Reading the interface of a nanobody designed against a bacterial acylphosphatase

The starting design is a 121-residue nanobody (VHH) that sits against two helical stretches and the neighbouring loops of an acylphosphatase from Betaproteobacteria. All structures and binding outcomes here come from computer prediction, and none has been measured in the lab.

Target sequence: MATSERVCRHLSIHGRVQGVWYRESMRQFAESRAITGWVRNRMDGSVEAMVQGAPEAVEAIIRWAHRGPEAAQVDRVDVSAGDGDFPTFEKRTTG

Starting nanobody: QVQLVETGGGSVQAGDSLTLSCAASERISSIFTMGWYRQVPGKEREPVAALFIRTGSRNYADSVEGRFTISRDNAKNTMYLRMSSLKPEDTAVYYCAALVEESDDFFYAYWGQGTQVTVSS

This is the structural model for those sequences.
């Protein structure tokens, strides 16, 4: 059995994903699954996130991210390896 | 299959109050969010208010902050939008919606049919 049970993934989320409360919805999902990291709006209209937690929880938030909140139209979620150690899940300012 | 039914729409004067209700046809055990959205013909549907079930957080569009209040009656499986100090620009079809996590880790949005709110100056 592996001693590490946490993974970290970077998400780049494209579509009609700003102005639909994507960040707050992700934060609520993250809190419900003990996921840490951050989420922010990007200047190009996309949403960027870092998600860290148990492998199953990270898989679940990625699956949720492909749907997003009710009014979102998510076209693509680019997933890559993440980096960092995050004590909480925060909404960050636009960058 | 869940059905959402909005009631409470109508025509009112600027400055009046109106309360919308959204009743679900059956108990939903895996609701992630419930919310209100509105649409003016020819424009995109926009978020108005949301209730995030697991955290209890409420969010409002800037244009309605301080005037609208979202709430839920768990016993009646009903969500409400109390709208006060209504303005002509609040005129729209109002939709309730729920984001539900299905048993296979799919997330579906369920939408009501919409109810018209018309605010005359």
């Amino acid at each position: 059995m592996a001693t590490s049970e946490r993974v970290c993934r970077h998400l780049s989320i494209h579509g009609r994903v700003q102005g639909v409360w994507y960040r707050e919805s992700m934060r609520q999902f993250a809190e419900s699954r003990a996921i840490t990291g951050w989420v922010r709006n990007r200047m190009d209209g996309s949403v960027e996130a870092m998600v860290q937690g148990a492998p199953e929880a990270v898989e679940a938030i990625i699956r949720w991210a492909h749907r997003g909140p009710e009014a979102a139209q998510v076209d693509r979620v680019d997933v890559s390896a993440g980096d960092g150690d995050f004590p909480t899940f925060e909404k960050r300012t636009t960058g | 299959q869940v059905q959402l039914v909005e009631t409470g729409g109508g025509s009112v004067q600027a400055g009046d109050s109106l309360t919308l209700s959204c009743a679900a046809s059956e108990r939903i055990s895996s609701i992630f969010t419930m919310g209100w959205y509105r649409q003016v013909p020819g424009k995109e549907r926009e978020p108005v208010a949301a209730l995030f079930i697991r955290t209890g957080s409420r969010n409002y569009a800037d244009s309605v902050e301080g005037r609208f209040t979202i709430s839920r009656d768990n016993a009646k499986n009903t969500m409400y939008l109390r709208m006060s100090s209504l303005k002509p620009e609040d005129t729209a079809v109002y939709y309730c919606a729920a984001l539900v996590e299905e048993s296979d880790d799919f997330f579906y949005a369920y939408w009501g049919q919409g109810t018209q709110v018309t605010v005359s100056s």

Numbering runs sequentially along each chain, with no antibody numbering scheme. The nanobody's CDR2 lies across the target's W21, E24, S25, Q28 and S32, while CDR3 reaches the target's F29, R33, R63, W64 and R67. The target's loop residue E70 is surrounded by the binder's T33, Y37, A97, L99, A109 and W111. Each variant is compared with the baseline, meaning the best design so far, and every swap is in the binder.

The first variant combines F to N at position 52 with A to Y at position 97. F52, in CDR2, rests on the target's helical E24, S25 and Q28, and A97, in CDR3, lies against the target's E70. The pair is predicted to impair binding severely, and the complex has no reliable pose. Losing a broad ring could be responsible, as could forcing a bulky tyrosine in beside E70, but this variant cannot separate the two.

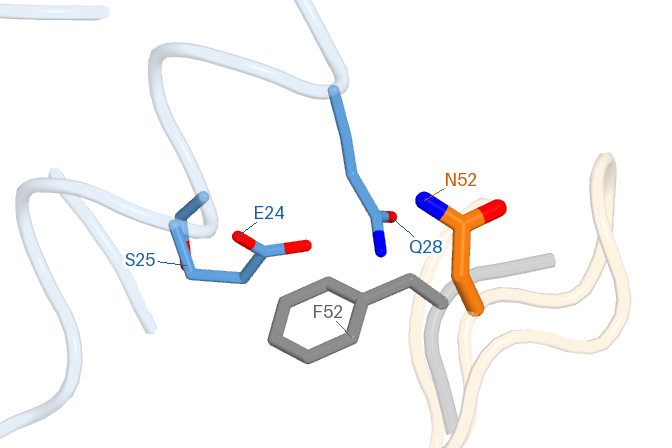
F to N at position 52 near the target's E24, S25 and Q28, with the old side chain gray, the new one orange and target residues blue. In every panel, a dashed line is a polar contact in that particular model; the discussion ignores those that don't recur across predictions.

Next is A to N at position 109, where the CDR3 alanine touches the target's E70. This variant ranks lower. Its placement is too uncertain to read contacts from, but a plausible explanation is that the larger, polar asparagine fits poorly in the close quarters around that glutamate.

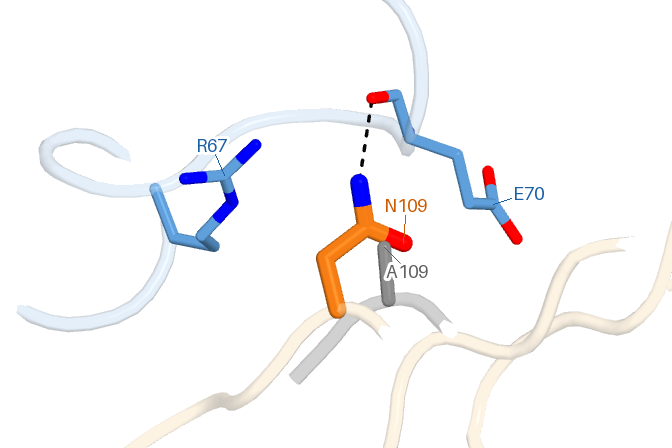
A to N at position 109, with the target's R67 and E70.

Also in CDR3, L to N at position 99 changes a residue that packs against the target's E70 and hydrogen bonds to it through the backbone. The swap is predicted to weaken binding, and no dependable pose emerges. Asparagine could in principle make the same backbone bond, so the likelier loss is leucine's nonpolar bulk, which may help hold the loop in position.

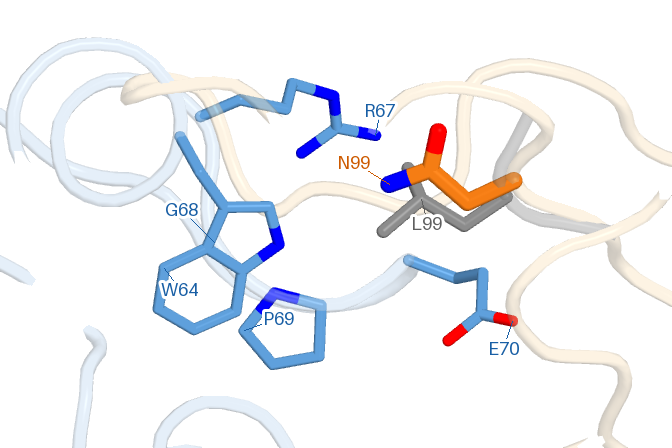
L to N at position 99, with the target's W64, R67 and E70.

In CDR1, T to D at position 33 replaces a threonine that hydrogen bonds to the target's E70. The variant ranks far lower, with no convincing docked arrangement. The probable cause is that a hydroxyl able to donate a hydrogen bond gives way to a carboxylate, which would repel the glutamate.

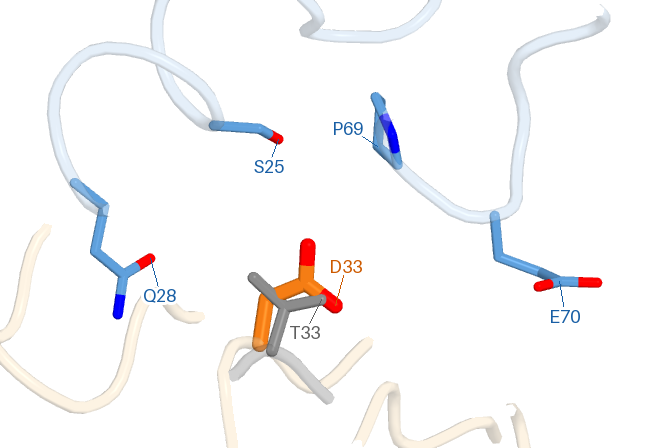
T to D at position 33, with the target's S25, Q28, P69 and E70.

The swap F to A at position 52 takes the ring off the target's E24, S25 and Q28 and changes nothing else. Binding is predicted to weaken sharply, and the nanobody has no well-defined placement. Removing the phenyl ring is therefore costly by itself. Polar residues have carbon surfaces too, and the ring probably covers these in a way a methyl group cannot.

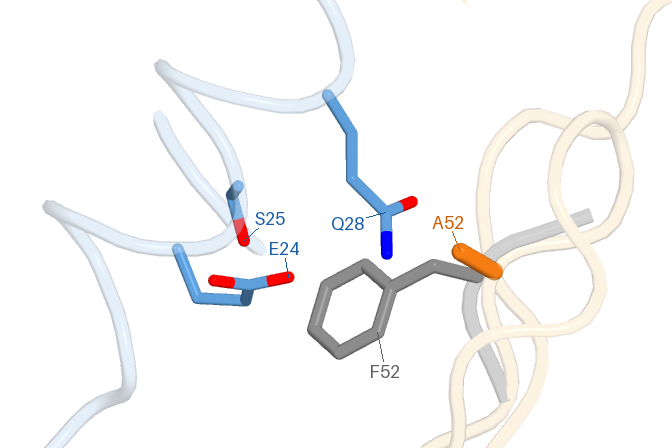
F to A at position 52, with the target's E24, S25 and Q28.

Further along CDR2 comes S to F at position 57, where the serine only grazes the target's Q28. This is predicted to improve binding greatly, and it becomes the baseline. F57 lies against the target's E24 and Q28, so the likely benefit is extra coverage of the helix beside the binder's F52. Elsewhere, the binder's F107 picks up contact with the target's R63, and the binder's T33 trades its hydrogen bond to E70 for simple packing.

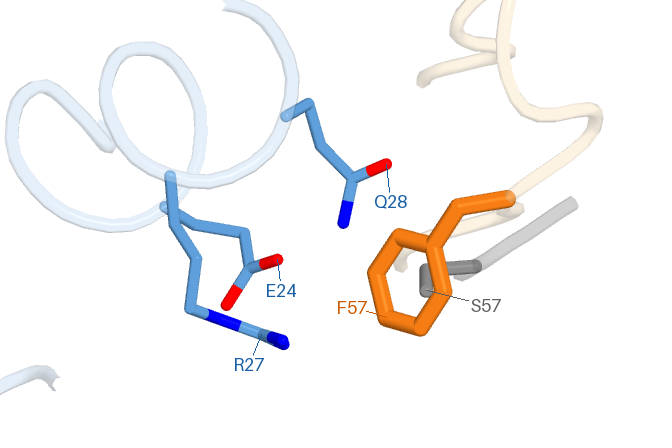
S to F at position 57, with the target's E24, R27 and Q28.

With F57 in place, the next swap is F to H at position 52, whose ring now contacts the target's S25 and Q28. The variant ranks much lower and yields no trustworthy pose. Histidine is flat and aromatic, but smaller and considerably more polar, which suggests that this spot needs phenylalanine's size or its nonpolar character.

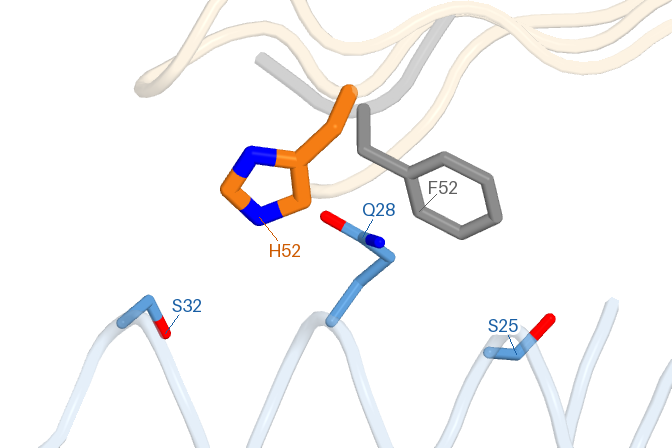
F to H at position 52, with the target's S25, Q28 and S32.

Another variant pairs A to G at position 50 with N to F at position 59. Both original CDR2 residues touch the target's loop residue W21. Together the swaps are predicted to impair binding heavily. G50 makes no consistent target contact, F59 touches W21 and E24, and the binder's T33 goes back from packing on E70 to hydrogen bonding with it. The contacts alone do not explain so large a drop. Glycine may leave a gap or loosen the strand, or the new ring may fit awkwardly, and neither swap is tested separately.

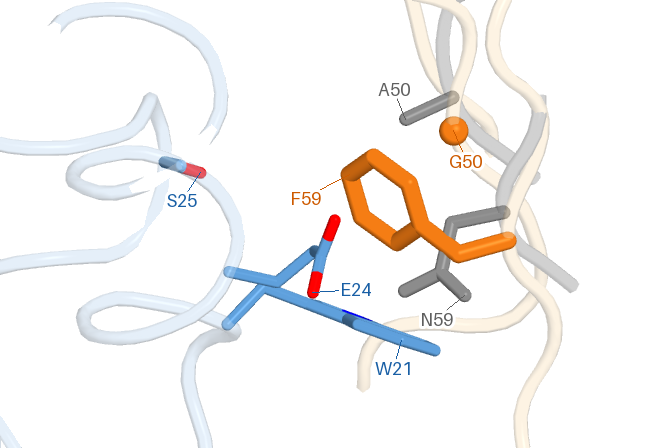
A to G at position 50 and N to F at position 59, with the target's W21, E24 and S25.

Back in CDR1, F to V at position 32 shrinks a side chain that leans on the target's Q28, F29 and W64. The variant ranks higher and takes over as the baseline. Of those partners, V32 keeps only F29, so added contact is not the explanation. A compact nonpolar residue may simply sit more comfortably between CDR1 and the target's helices.

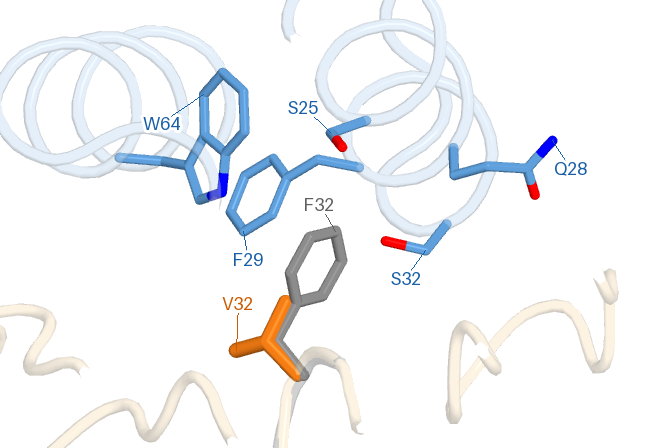
F to V at position 32, with the target's Q28, F29 and W64.

The following variant makes two conservative swaps, R to K at position 54 and E to D at position 101. The binder's R54 touches the target's S32 and R33, close to the latter's like charge, while the binder's E101 forms a salt bridge with that same R33. Predicted binding weakens dramatically, leaving no reliable pose. Both charges are preserved, so geometry is the suspect. The shorter aspartate may fail to reach R33, or lysine may pack less well than arginine, and the blame cannot be assigned to either.

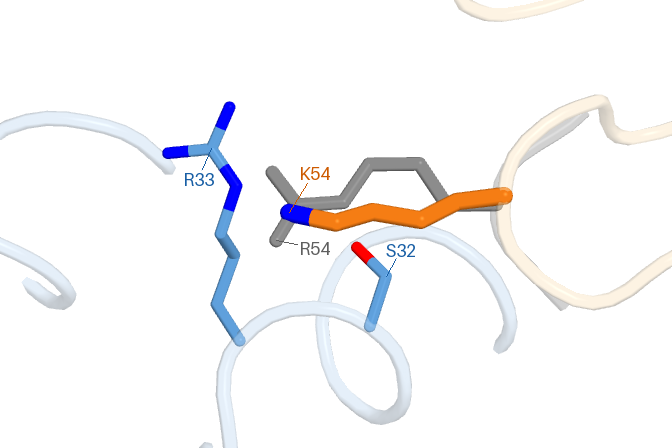
R to K at position 54, with the target's S32 and R33.

Then comes D to N at position 105 in CDR3. In the baseline, this aspartate packs against the target's R63 and has a backbone hydrogen bond to it. The variant ranks about the same, so the baseline stays. N105 still lies against R63, though without the hydrogen bond. The negative charge appears dispensable here, even next to an arginine.

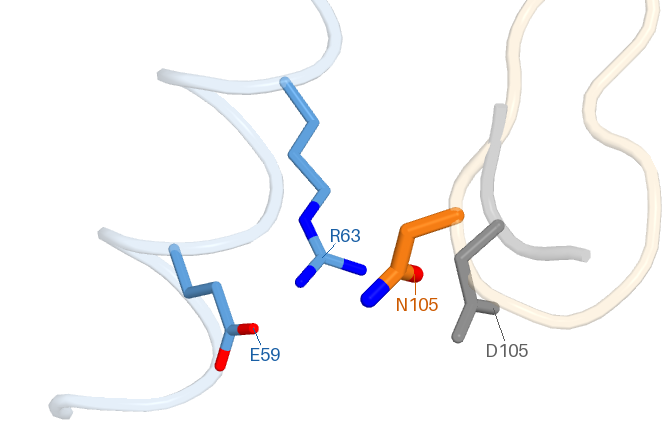
D to N at position 105, with the target's E59 and R63.

The next pairing is T to P at position 33 and F to L at position 52. The binder's T33 now only brushes the target's E70, and its F52 sits on the target's S25 and Q28. This combination ranks far lower and cannot be placed with confidence. Proline removes a hydroxyl and constrains the backbone, while leucine stays nonpolar but lacks a flat face. Either could account for the result.

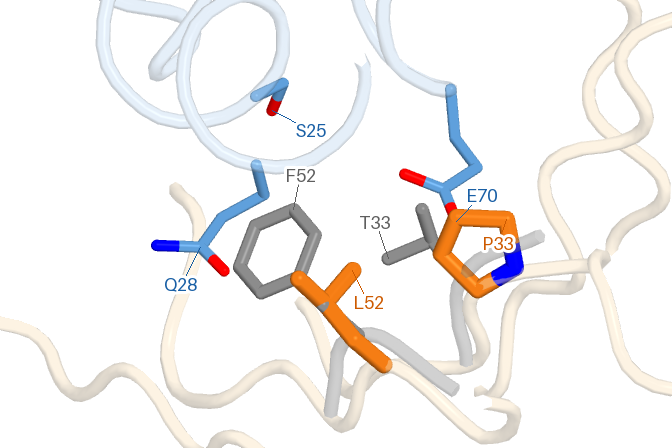
T to P at position 33 and F to L at position 52, with the target's S25, Q28 and E70.

On its own, E to Y at position 101 replaces the CDR3 glutamate that forms the salt bridge with the target's R33. A large loss of binding is predicted, with no settled pose. Tyrosine cannot supply the countercharge and needs more room. The glutamate may be especially useful because the binder's own R54 brings positive charge close to that target arginine.

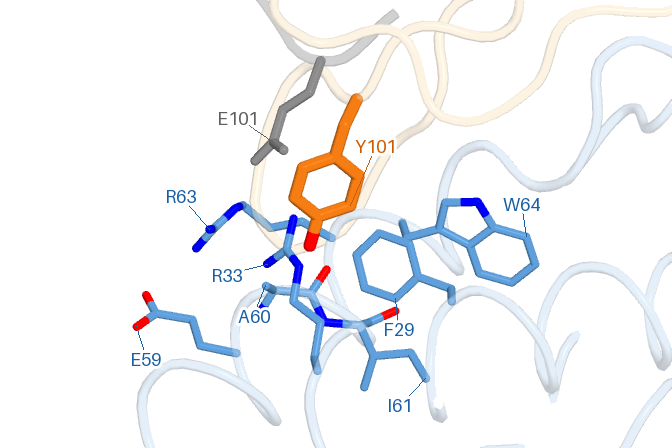
E to Y at position 101, with the target's F29, R33, R63 and W64.

Another variant joins T to S at position 33 with D to N at position 105. The threonine makes only marginal contact with the target's E70, and the aspartate has its packing and backbone hydrogen bond with the target's R63. The pair is predicted to strengthen binding, and both swaps enter the baseline. The binder's S33 hydrogen bonds to E70, while N105 keeps both interactions with R63. Since the swap at 105 made no clear difference alone, serine is the likelier source of the gain, perhaps because its hydroxyl orients more freely without threonine's methyl group.

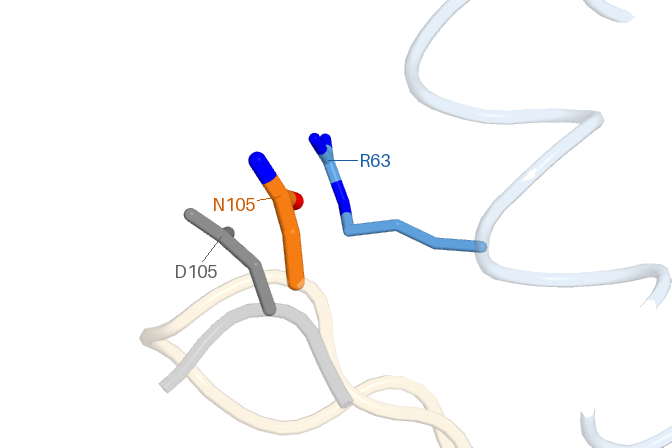
D to N at position 105, with the target's R63.

In CDR3, Y to W at position 108 enlarges a residue that scarcely meets the target's R67. The ranking is essentially unchanged, and the swap is not kept. W108 finds no lasting contact with the target, and the binder's F106 loses its contact with the target's R63. Position 108 seems too peripheral for a bigger ring to help.

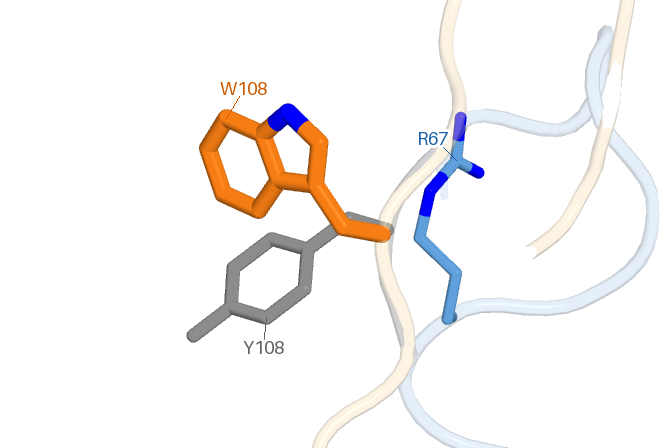
Y to W at position 108, with the target's R67.

The swap V to K at position 32 changes a valine that, in this baseline, only lightly touches the target's F29. It is predicted to impair binding, so valine stays. The binder's K32 ends up near the target's R33, and repulsion between these positive charges is the likely reason.

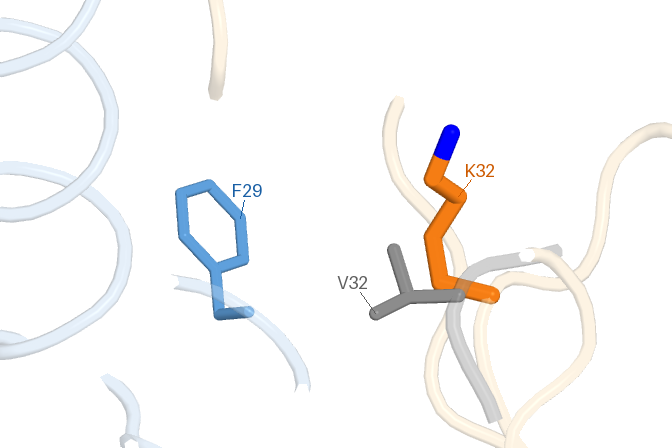
V to K at position 32, with the target's F29.

The best design overall carries F to V at position 32, T to S at position 33, S to F at position 57 and D to N at position 105. It ranks far higher than the start, and its interface is predicted with confidence.

Final nanobody: QVQLVETGGGSVQAGDSLTLSCAASERISSIVSMGWYRQVPGKEREPVAALFIRTGFRNYADSVEGRFTISRDNAKNTMYLRMSSLKPEDTAVYYCAALVEESDNFFYAYWGQGTQVTVSS

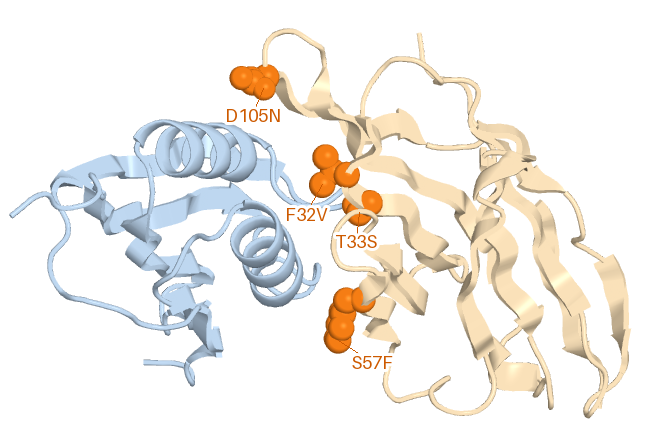
The whole final complex, with the target pale blue, the binder pale orange and the side chains that differ from the start as orange spheres.

For this target, the predictions favor broad nonpolar rings on the helix bearing E24, S25 and Q28, supplied by the binder's F52 and F57. Around the target's E70 they favor a small hydroxyl donor at binder position 33, leucine at 99 and alanine at 109, alongside the existing Y37, A97 and W111. The target's R33 is best met by glutamate at binder position 101, with a compact, uncharged residue such as valine at 32. The binder's A50 and N59 on the target's W21 are best left together as they are. The binder's F107 covers the target's F29, R63, W64 and R67 and is never varied, while binder positions 105 and 108 tolerate the similar residues tried.

The predictions disfavor a smaller or more polar residue at binder position 52, an acid facing the target's E70, asparagine at binder position 99 or 109, and extra positive charge or loss of the salt bridge near the target's R33.